The target is a relaxase/mobilization nuclease domain-containing protein from Gammaproteobacteria, possibly just one domain of it. The site considered here spans helices and loops, mostly toward its C-terminus.

Target sequence: MIADAKLTGSIAKGISVARYMLDPDAKQQDSDVKTMQKAESSERVLHIETDLANPILITDSPKASAQSFIREIVDWNQRNRPGKKDSQSQWEHRVISFHSSDSQKLDAGTACKLARESLDMVAPGQRPALFVVHGDTAHLHVHMLYATVNEKGKIFNTKTIAFGSRLWRAWKLSITCIV

Starting design, a 67-residue minibinder: NRLREELEEMFPDVVEEGIEQRKENAEEYDDYFDEEKEKAEVVEDVRSAVEKIYLRRVEIMAAKANQ

Co-folded model of the target and the binder:
């Protein structure tokens, strides 16, 4: 199981990432996802949750939803950190992948809750966030896309675990108690 | 049970690591660093995270026991 907060970038890239997360039929339209086209054996998008986002904006159209969500992130960051530098990213994207044996024992809702816990450890506080569970591989993947600024106007370097590696290890071990 | 004890034993170390990470964050993003305020936030953040980890697992195990 690996958390990876590697992806960030422009507003346009953020829209592309959000669209990719939400699209049940994602295919090689985007260079980042060109190898993702699959024969239909299971649904790609198993579960969607949002924090601090208008639920109506995350509805029927992946493209429209992605544009609306990124707009909300940008507006949120501006309101909560008006002095934010242009060089600082608006959003981050992380993926939690569960080992294939664990994936067979977890439902999508539980996987999403576990991913939320991991986000709280690396980026404390409330912020607009989109969680999407994908099941089109043997590994359950929980995609998280969230605003870099929290409700207190802070930005965290999510490349390191905010509470330290021991808490992260305890979180990983606790998952074995439920599978 | 064993999870709770382990979480309580690591609490002081995790708080100290969190404070260190807050200092590094402030330098990276040019934020003012108020040590007392940041310490209080870290303690609360760690307490909240530990509570969520523990309560989530207790809730799931209770549900399994009713099977």
């Amino acid at each position: 199981m690996i958390a990876d907060a590697k992806l960030t970038g422009s507003i346009a890239k953020g829209i592309s990432v959000a669209r990719y997360m939400l699209d049940p039929d994602a295919k090689q339209q985007d260079s980042d996802v060109k190898t993702m086209q699959k024969a239909e054996s299971s649904e790609r998008v198993l579960h969607i949750e949002t924090d601090l986002a208008n639920p109506i904006l995350i509805t029927d159209s992946p493209k429209a939803s992605a544009q609306s969500f990124i707009r909300e992130i940008v507006d949120w960051n501006q309101r909560n950190r008006p002095g934010k530098k242009d060089s600082q990213s608006q959003w981050e994207h992380r993926v939690i992948s569960f080992h294939s044996s664990d994936s067979q024992k977890l439902d999508a809702g539980t996987a999403c809750k576990l991913a939320r816990e991991s986000l709280d450890m690396v980026a404390p506080g409330q912020r607009p966030a989109l969680f999407v569970v994908h099941g089109d591989t043997a590994h359950l993947h929980v995609h998280m896309l969230y605003a870099t600024v929290n409700e207190k106007g802070k930005i965290f370097n999510t490349k390191t675990i905010a509470f330290g590696s021991r808490l992260w290890r305890a979180w990983k071990l606790s998952i074995t108690c439920i599978v | 049970n064993r999870l709770r004890e382990e979480l309580e034993e690591m609490f002081p170390d995790v708080v100290e690591e969190g404070i260190e990470q807050r200092k590094e964050n402030a330098e990276e993003y040019d934020d003012y660093f108020d040590e007392e305020k940041e310490k209080a936030e870290v303690v609360e953040d760690v307490r909240s995270a530990v509570e969520k980890i523990y309560l989530r697992r207790v809730e799931i195990m209770a549900a399994k026991a009713n099977q």

Structures and outcomes alike come from a model and have not been verified by experiment. Each trial mutates the current lead, initially the starting design. Mutated residues are always the binder's, and their partners are the target's.

What happens with lysine in place of Asp13, glutamate in place of Arg22 and arginine in place of Asn25? All lie in helix 1, and the starting design has no reliable placement from which to read contacts.

Prediction: The combination is computed to be unfavorable and is dropped. The variant also docks uncertainly, so contacts offer no explanation.

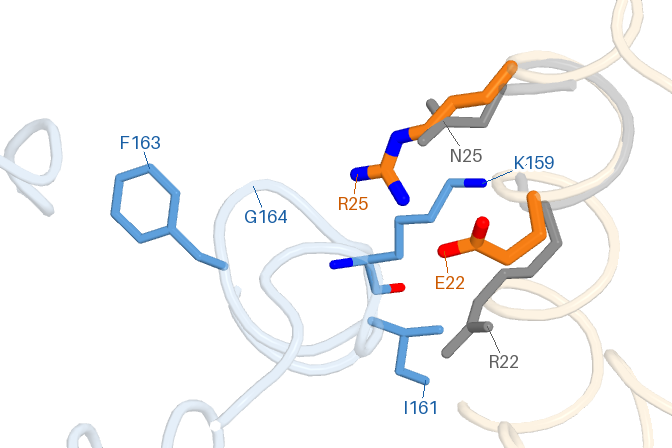
Arginine in place of Asn25 and glutamate in place of Arg22 near target Lys159, Ile161 and Phe163, with old side chains gray, new ones orange and target residues blue. Each close-up shows one of several predicted models, with close polar atoms joined by dashes; some don't hold up in repeat predictions, and the text doesn't count them.

What about leucine in place of Val50, in helix 2, whose partners are likewise unknown?

Prediction: The variant is predicted to bind far more tightly and becomes the current lead. It now docks convincingly, with Leu50 against target Leu167. Leucine's extra reach probably completes a hydrophobic contact that valine cannot.

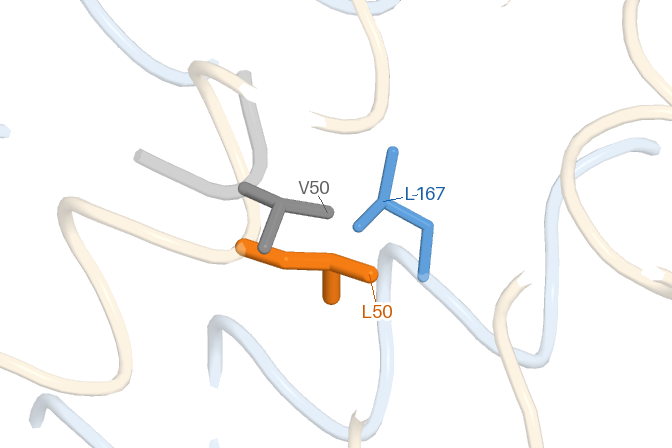
Leucine in place of Val50, with target Leu167.

How does the design take aspartate in place of Asn25, phenylalanine in place of Tyr29 and lysine in place of Asp31? Asn25 hydrogen-bonds to the target backbone at Ile155 and Asn157. Tyr29 lies against that loop, including Phe156, while Asp31, in the binder's own loop, forms a salt bridge with Arg81.

Prediction: Predicted binding is greatly reduced, and no dependable placement remains. Losing asparagine's hydrogen-bond donor and setting a positive charge beside Arg81 are both plausible causes.

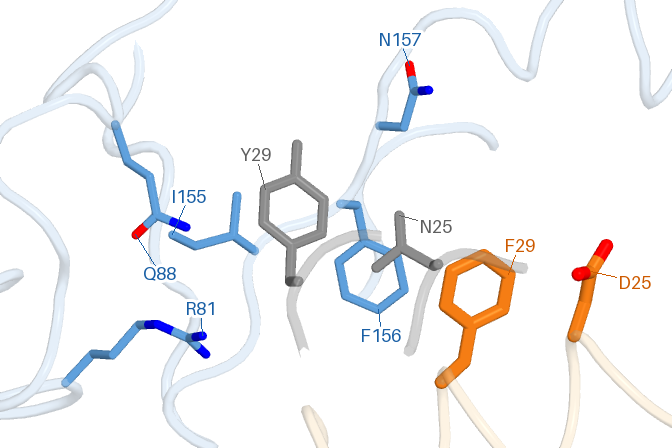
Phenylalanine in place of Tyr29 and aspartate in place of Asn25, with target Arg81 and Ile155 to Asn157.

What follows from asparagine in place of Arg22, tyrosine in place of Asn25 and aspartate in place of Glu41? Arg22 and Asn25 both touch target Phe156, and Glu41, in helix 2, pairs with Lys152 and Lys154.

Prediction: Predicted affinity decreases sharply, and docking becomes uncertain. Tyrosine may disrupt the backbone bonds of Asn25, and the shorter acid may miss the lysines.

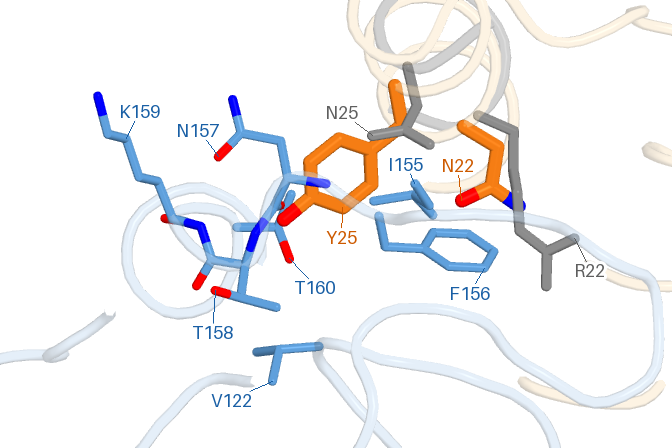
Tyrosine in place of Asn25 and asparagine in place of Arg22, with target Ile155 to Thr160.

Suppose we put tryptophan in place of Val14, valine in place of Glu17 and glutamate in place of Ile60? Val14 meets target Leu167, Glu17 grazes Phe163 through Arg166, and Ile60 rests on Cys177 and Ile178.

Prediction: This is expected to hurt badly, leaving the binder without a clear position. Tryptophan may crowd Leu167, though its effect is not isolated.

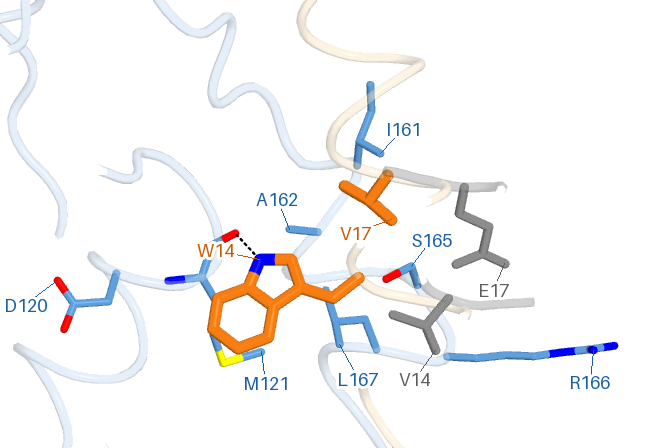
Valine in place of Glu17 and tryptophan in place of Val14, with target Met121, Arg166 and Leu167.

What of tyrosine in place of Glu17, asparagine in place of Glu28 and tyrosine in place of Asp31? Glu17 makes only glancing contact, Glu28 hydrogen-bonds to target Asn157, and Asp31 pairs with Arg81.

Prediction: The set is computed to be strongly unfavorable, with no trustworthy complex. Removing three acids, including the partner of Arg81, may poorly suit this basic surface.

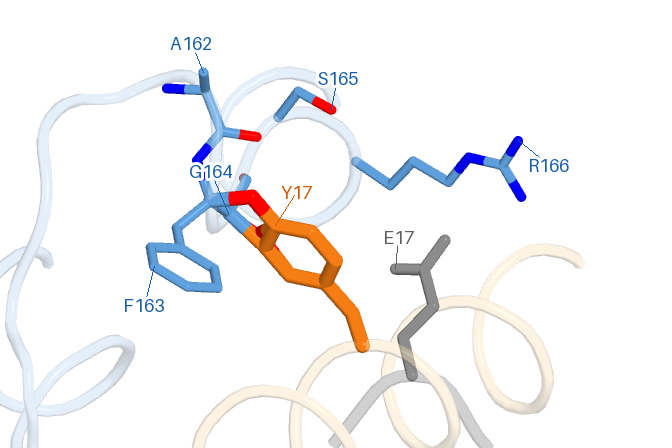
Tyrosine in place of Glu17, with target Ala162 to Arg166.

How does helix 2 respond to isoleucine in place of Lys52, lysine in place of Leu55 and glycine in place of Ile60? Lys52 lies against target Glu117, Leu55 has no lasting partner, and Ile60 contacts Cys177 and Ile178.

Prediction: Predicted binding is improved, and all three mutations enter the current lead. Ile52 only brushes Glu117, Gly60 only brushes Cys177, and Lys55 stays free, while binder Gln21 gains contact with Ile161. These contacts do not readily explain the gain.

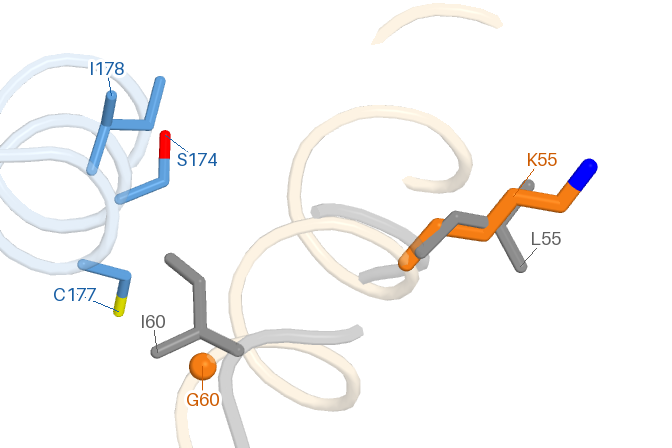
Glycine in place of Ile60 and lysine in place of Leu55, with target Ser174, Cys177 and Ile178.

What comes of glutamate in place of Asp13, leucine in place of Arg22 and lysine in place of Arg56? Asp13 forms a salt bridge with target Arg166, and Arg22 touches Phe156 near Lys154. Arg56 pairs with Glu117, hydrogen-bonds to Ser174 and leans on Ile178.

Prediction: The variant is predicted to bind much more weakly and no longer docks reliably. Lysine keeps the charge but may be unable to bridge two partners as arginine's broad tip does.

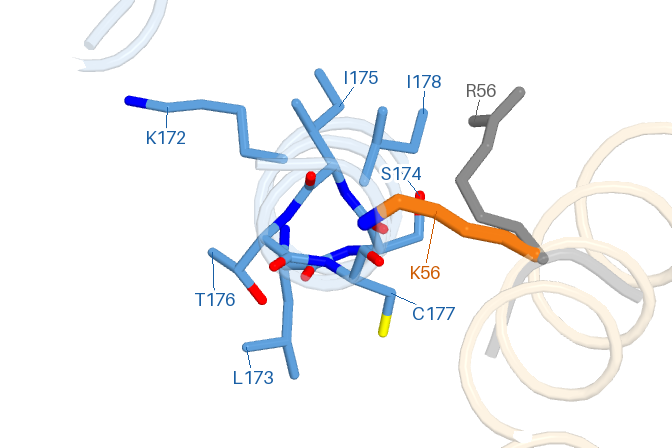
Lysine in place of Arg56, with target Lys172 to Ile178.

And isoleucine in place of Met10, alanine in place of Val46 and lysine in place of Ile52? Met10 contacts target Arg166 and Ala170, Val46 has no steady partner, and Ile52 skims Glu117.

Prediction: Predicted affinity increases, making this the current lead. Ile10 keeps only Arg166, Ala46 remains free, and the restored Lys52 rejoins Glu117. Binder Glu17 and Arg57 now pack against Arg166 and Leu173, respectively. Charge complementarity at Glu117 may contribute, but credit cannot be divided.

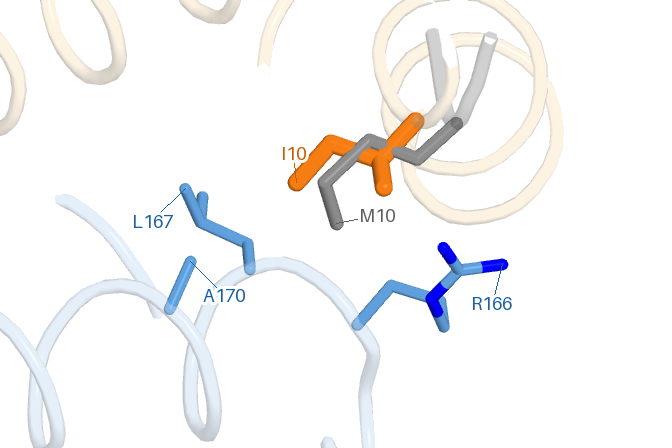
Isoleucine in place of Met10, with target Arg166, Leu167 and Ala170.

What would you expect from phenylalanine in place of Val14, alanine in place of Asn25 and asparagine in place of Gly60? Val14 touches target Leu167, Asn25 bonds to the Asn157 backbone, and Gly60 grazes Cys177.

Prediction: Predicted binding is reduced drastically, and the placement turns doubtful. Alanine cannot make that side-chain hydrogen bond, and an aromatic ring may again be too large at position 14.

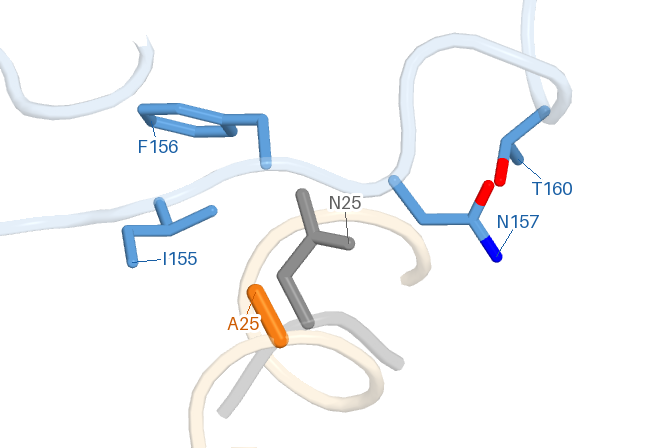
Alanine in place of Asn25, with target Ile155 to Asn157 and Thr160.

Where do aspartate in place of Glu28, tyrosine in place of Glu41 and tyrosine in place of Lys52 take us? The old residues engage target Asn157, the Lys152 and Lys154 pair, and Glu117, respectively.

Prediction: Together they are expected to hurt severely, and the model cannot settle on a complex. Losing the salt bridges of Glu41 is a likely contributor.

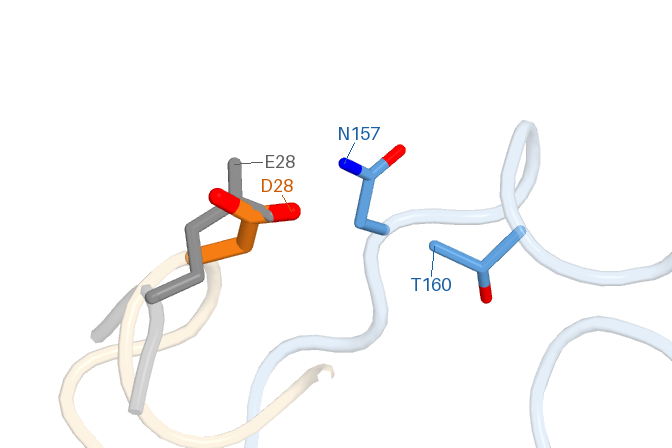
Aspartate in place of Glu28, with target Asn157 and Thr160.

How about lysine in place of Glu38, isoleucine in place of Leu50 and leucine in place of Ile53? Glu38 pairs with target Lys154, Leu50 meets Leu167, and Ile53 sits against Ala170, Trp171 and Ser174.

Prediction: Predicted affinity decreases steeply, with docking again unresolved. The charge reversal may repel Lys154, and the altered branching may spoil the hydrophobic fit.

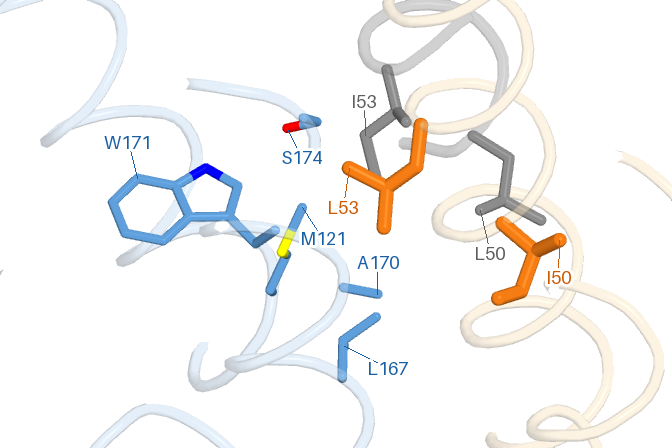
Leucine in place of Ile53 and isoleucine in place of Leu50, with target Leu167, Ala170 and Trp171.

What does alanine in place of Glu24 do? This helix 1 residue has no persistent target contact.

Prediction: Predicted binding is essentially unchanged, so the current lead stands. Alanine finds no partner either, suggesting the position lies outside the interface.

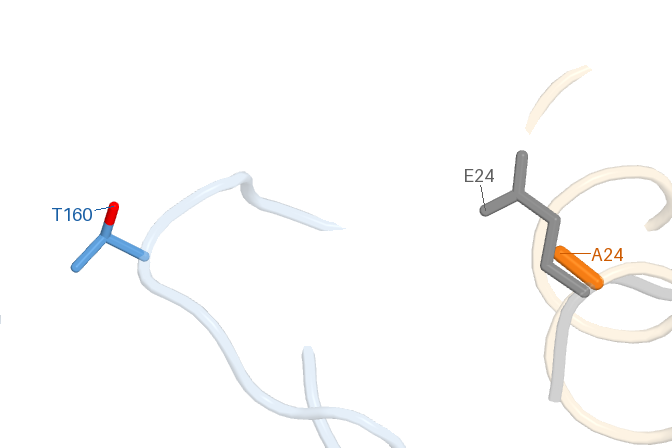
Alanine in place of Glu24, with target Thr160.

What results from arginine in place of Gln21, lysine in place of Glu24 and glutamate in place of Asp31? Gln21 rests on target Phe156, Glu24 is free, and Asp31 pairs with Arg81.

Prediction: The set is computed to be about neutral and is not kept. Arg21 hydrogen-bonds to the backbone of Met121, Val122 and Asn157, and Lys24 stays free. Glu31 retains the salt bridge and reaches Lys154 and Ile155, while binder Arg57 loses Leu173. Extra contacts need not raise predicted affinity.

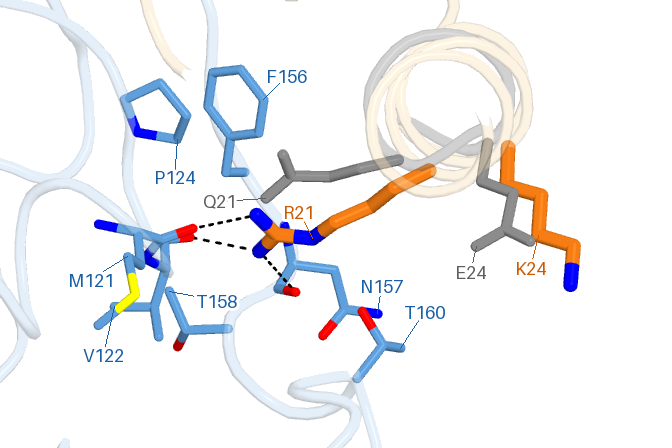
Arginine in place of Gln21 and lysine in place of Glu24, with target Met121, Val122, Phe156 and Asn157.

How does tyrosine in place of Glu28 fare? The glutamate both touches and hydrogen-bonds to target Asn157.

Prediction: Predicted affinity hardly moves, and the current lead stays. Tyr28 lies against Asn157 without the hydrogen bond, and binder Tyr29 loses its backbone bond to Arg81. Neither bond appears essential.

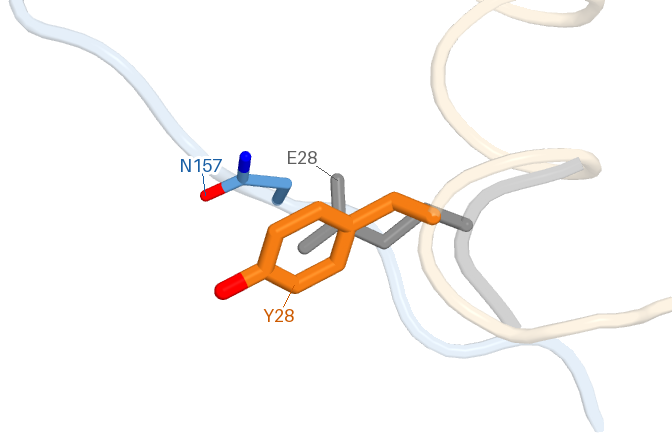
Tyrosine in place of Glu28, with target Asn157.

The best design overall carries Ile10, Ala46, Leu50, Lys55 and Gly60, and is predicted to bind far more tightly than the start.

Final sequence: NRLREELEEIFPDVVEEGIEQRKENAEEYDDYFDEEKEKAEVVEDARSALEKIYKRRVEGMAAKANQ

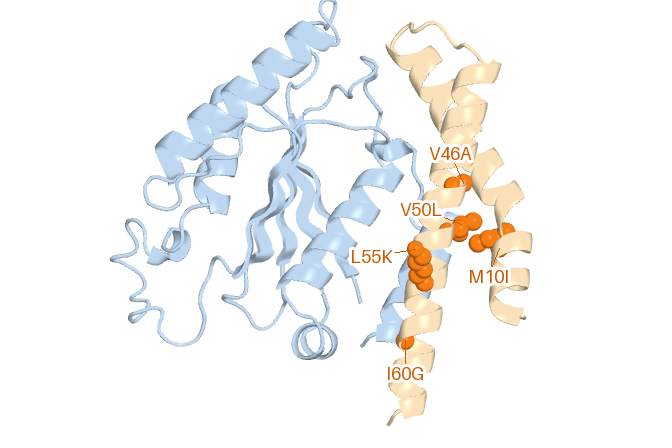
The final complex, target pale blue and binder pale orange, with side chains that differ from the start as orange spheres.

What does this target want? The predictions most clearly favor leucine at binder position 50, against target Leu167, the only gain traced to one mutation. Around it they favor compact Val14, Ile53 against Ala170 and Trp171, and Arg56 linking Glu117 to Ser174. Along the target's loop, they favor Asn25 for backbone hydrogen bonding, with Arg22 and Tyr29 against Phe156. Acids suit the basic residues: binder Asp13 for Arg166, aspartate or glutamate at 31 for Arg81, and Glu38 and Glu41 for the loop lysines.

Position 24 appears tolerant, and position 28 accepts tyrosine. The predictions argue against aromatics at 14, replacing Asn25, and removing or reversing those acids, although these warnings all come from mutations tested in groups.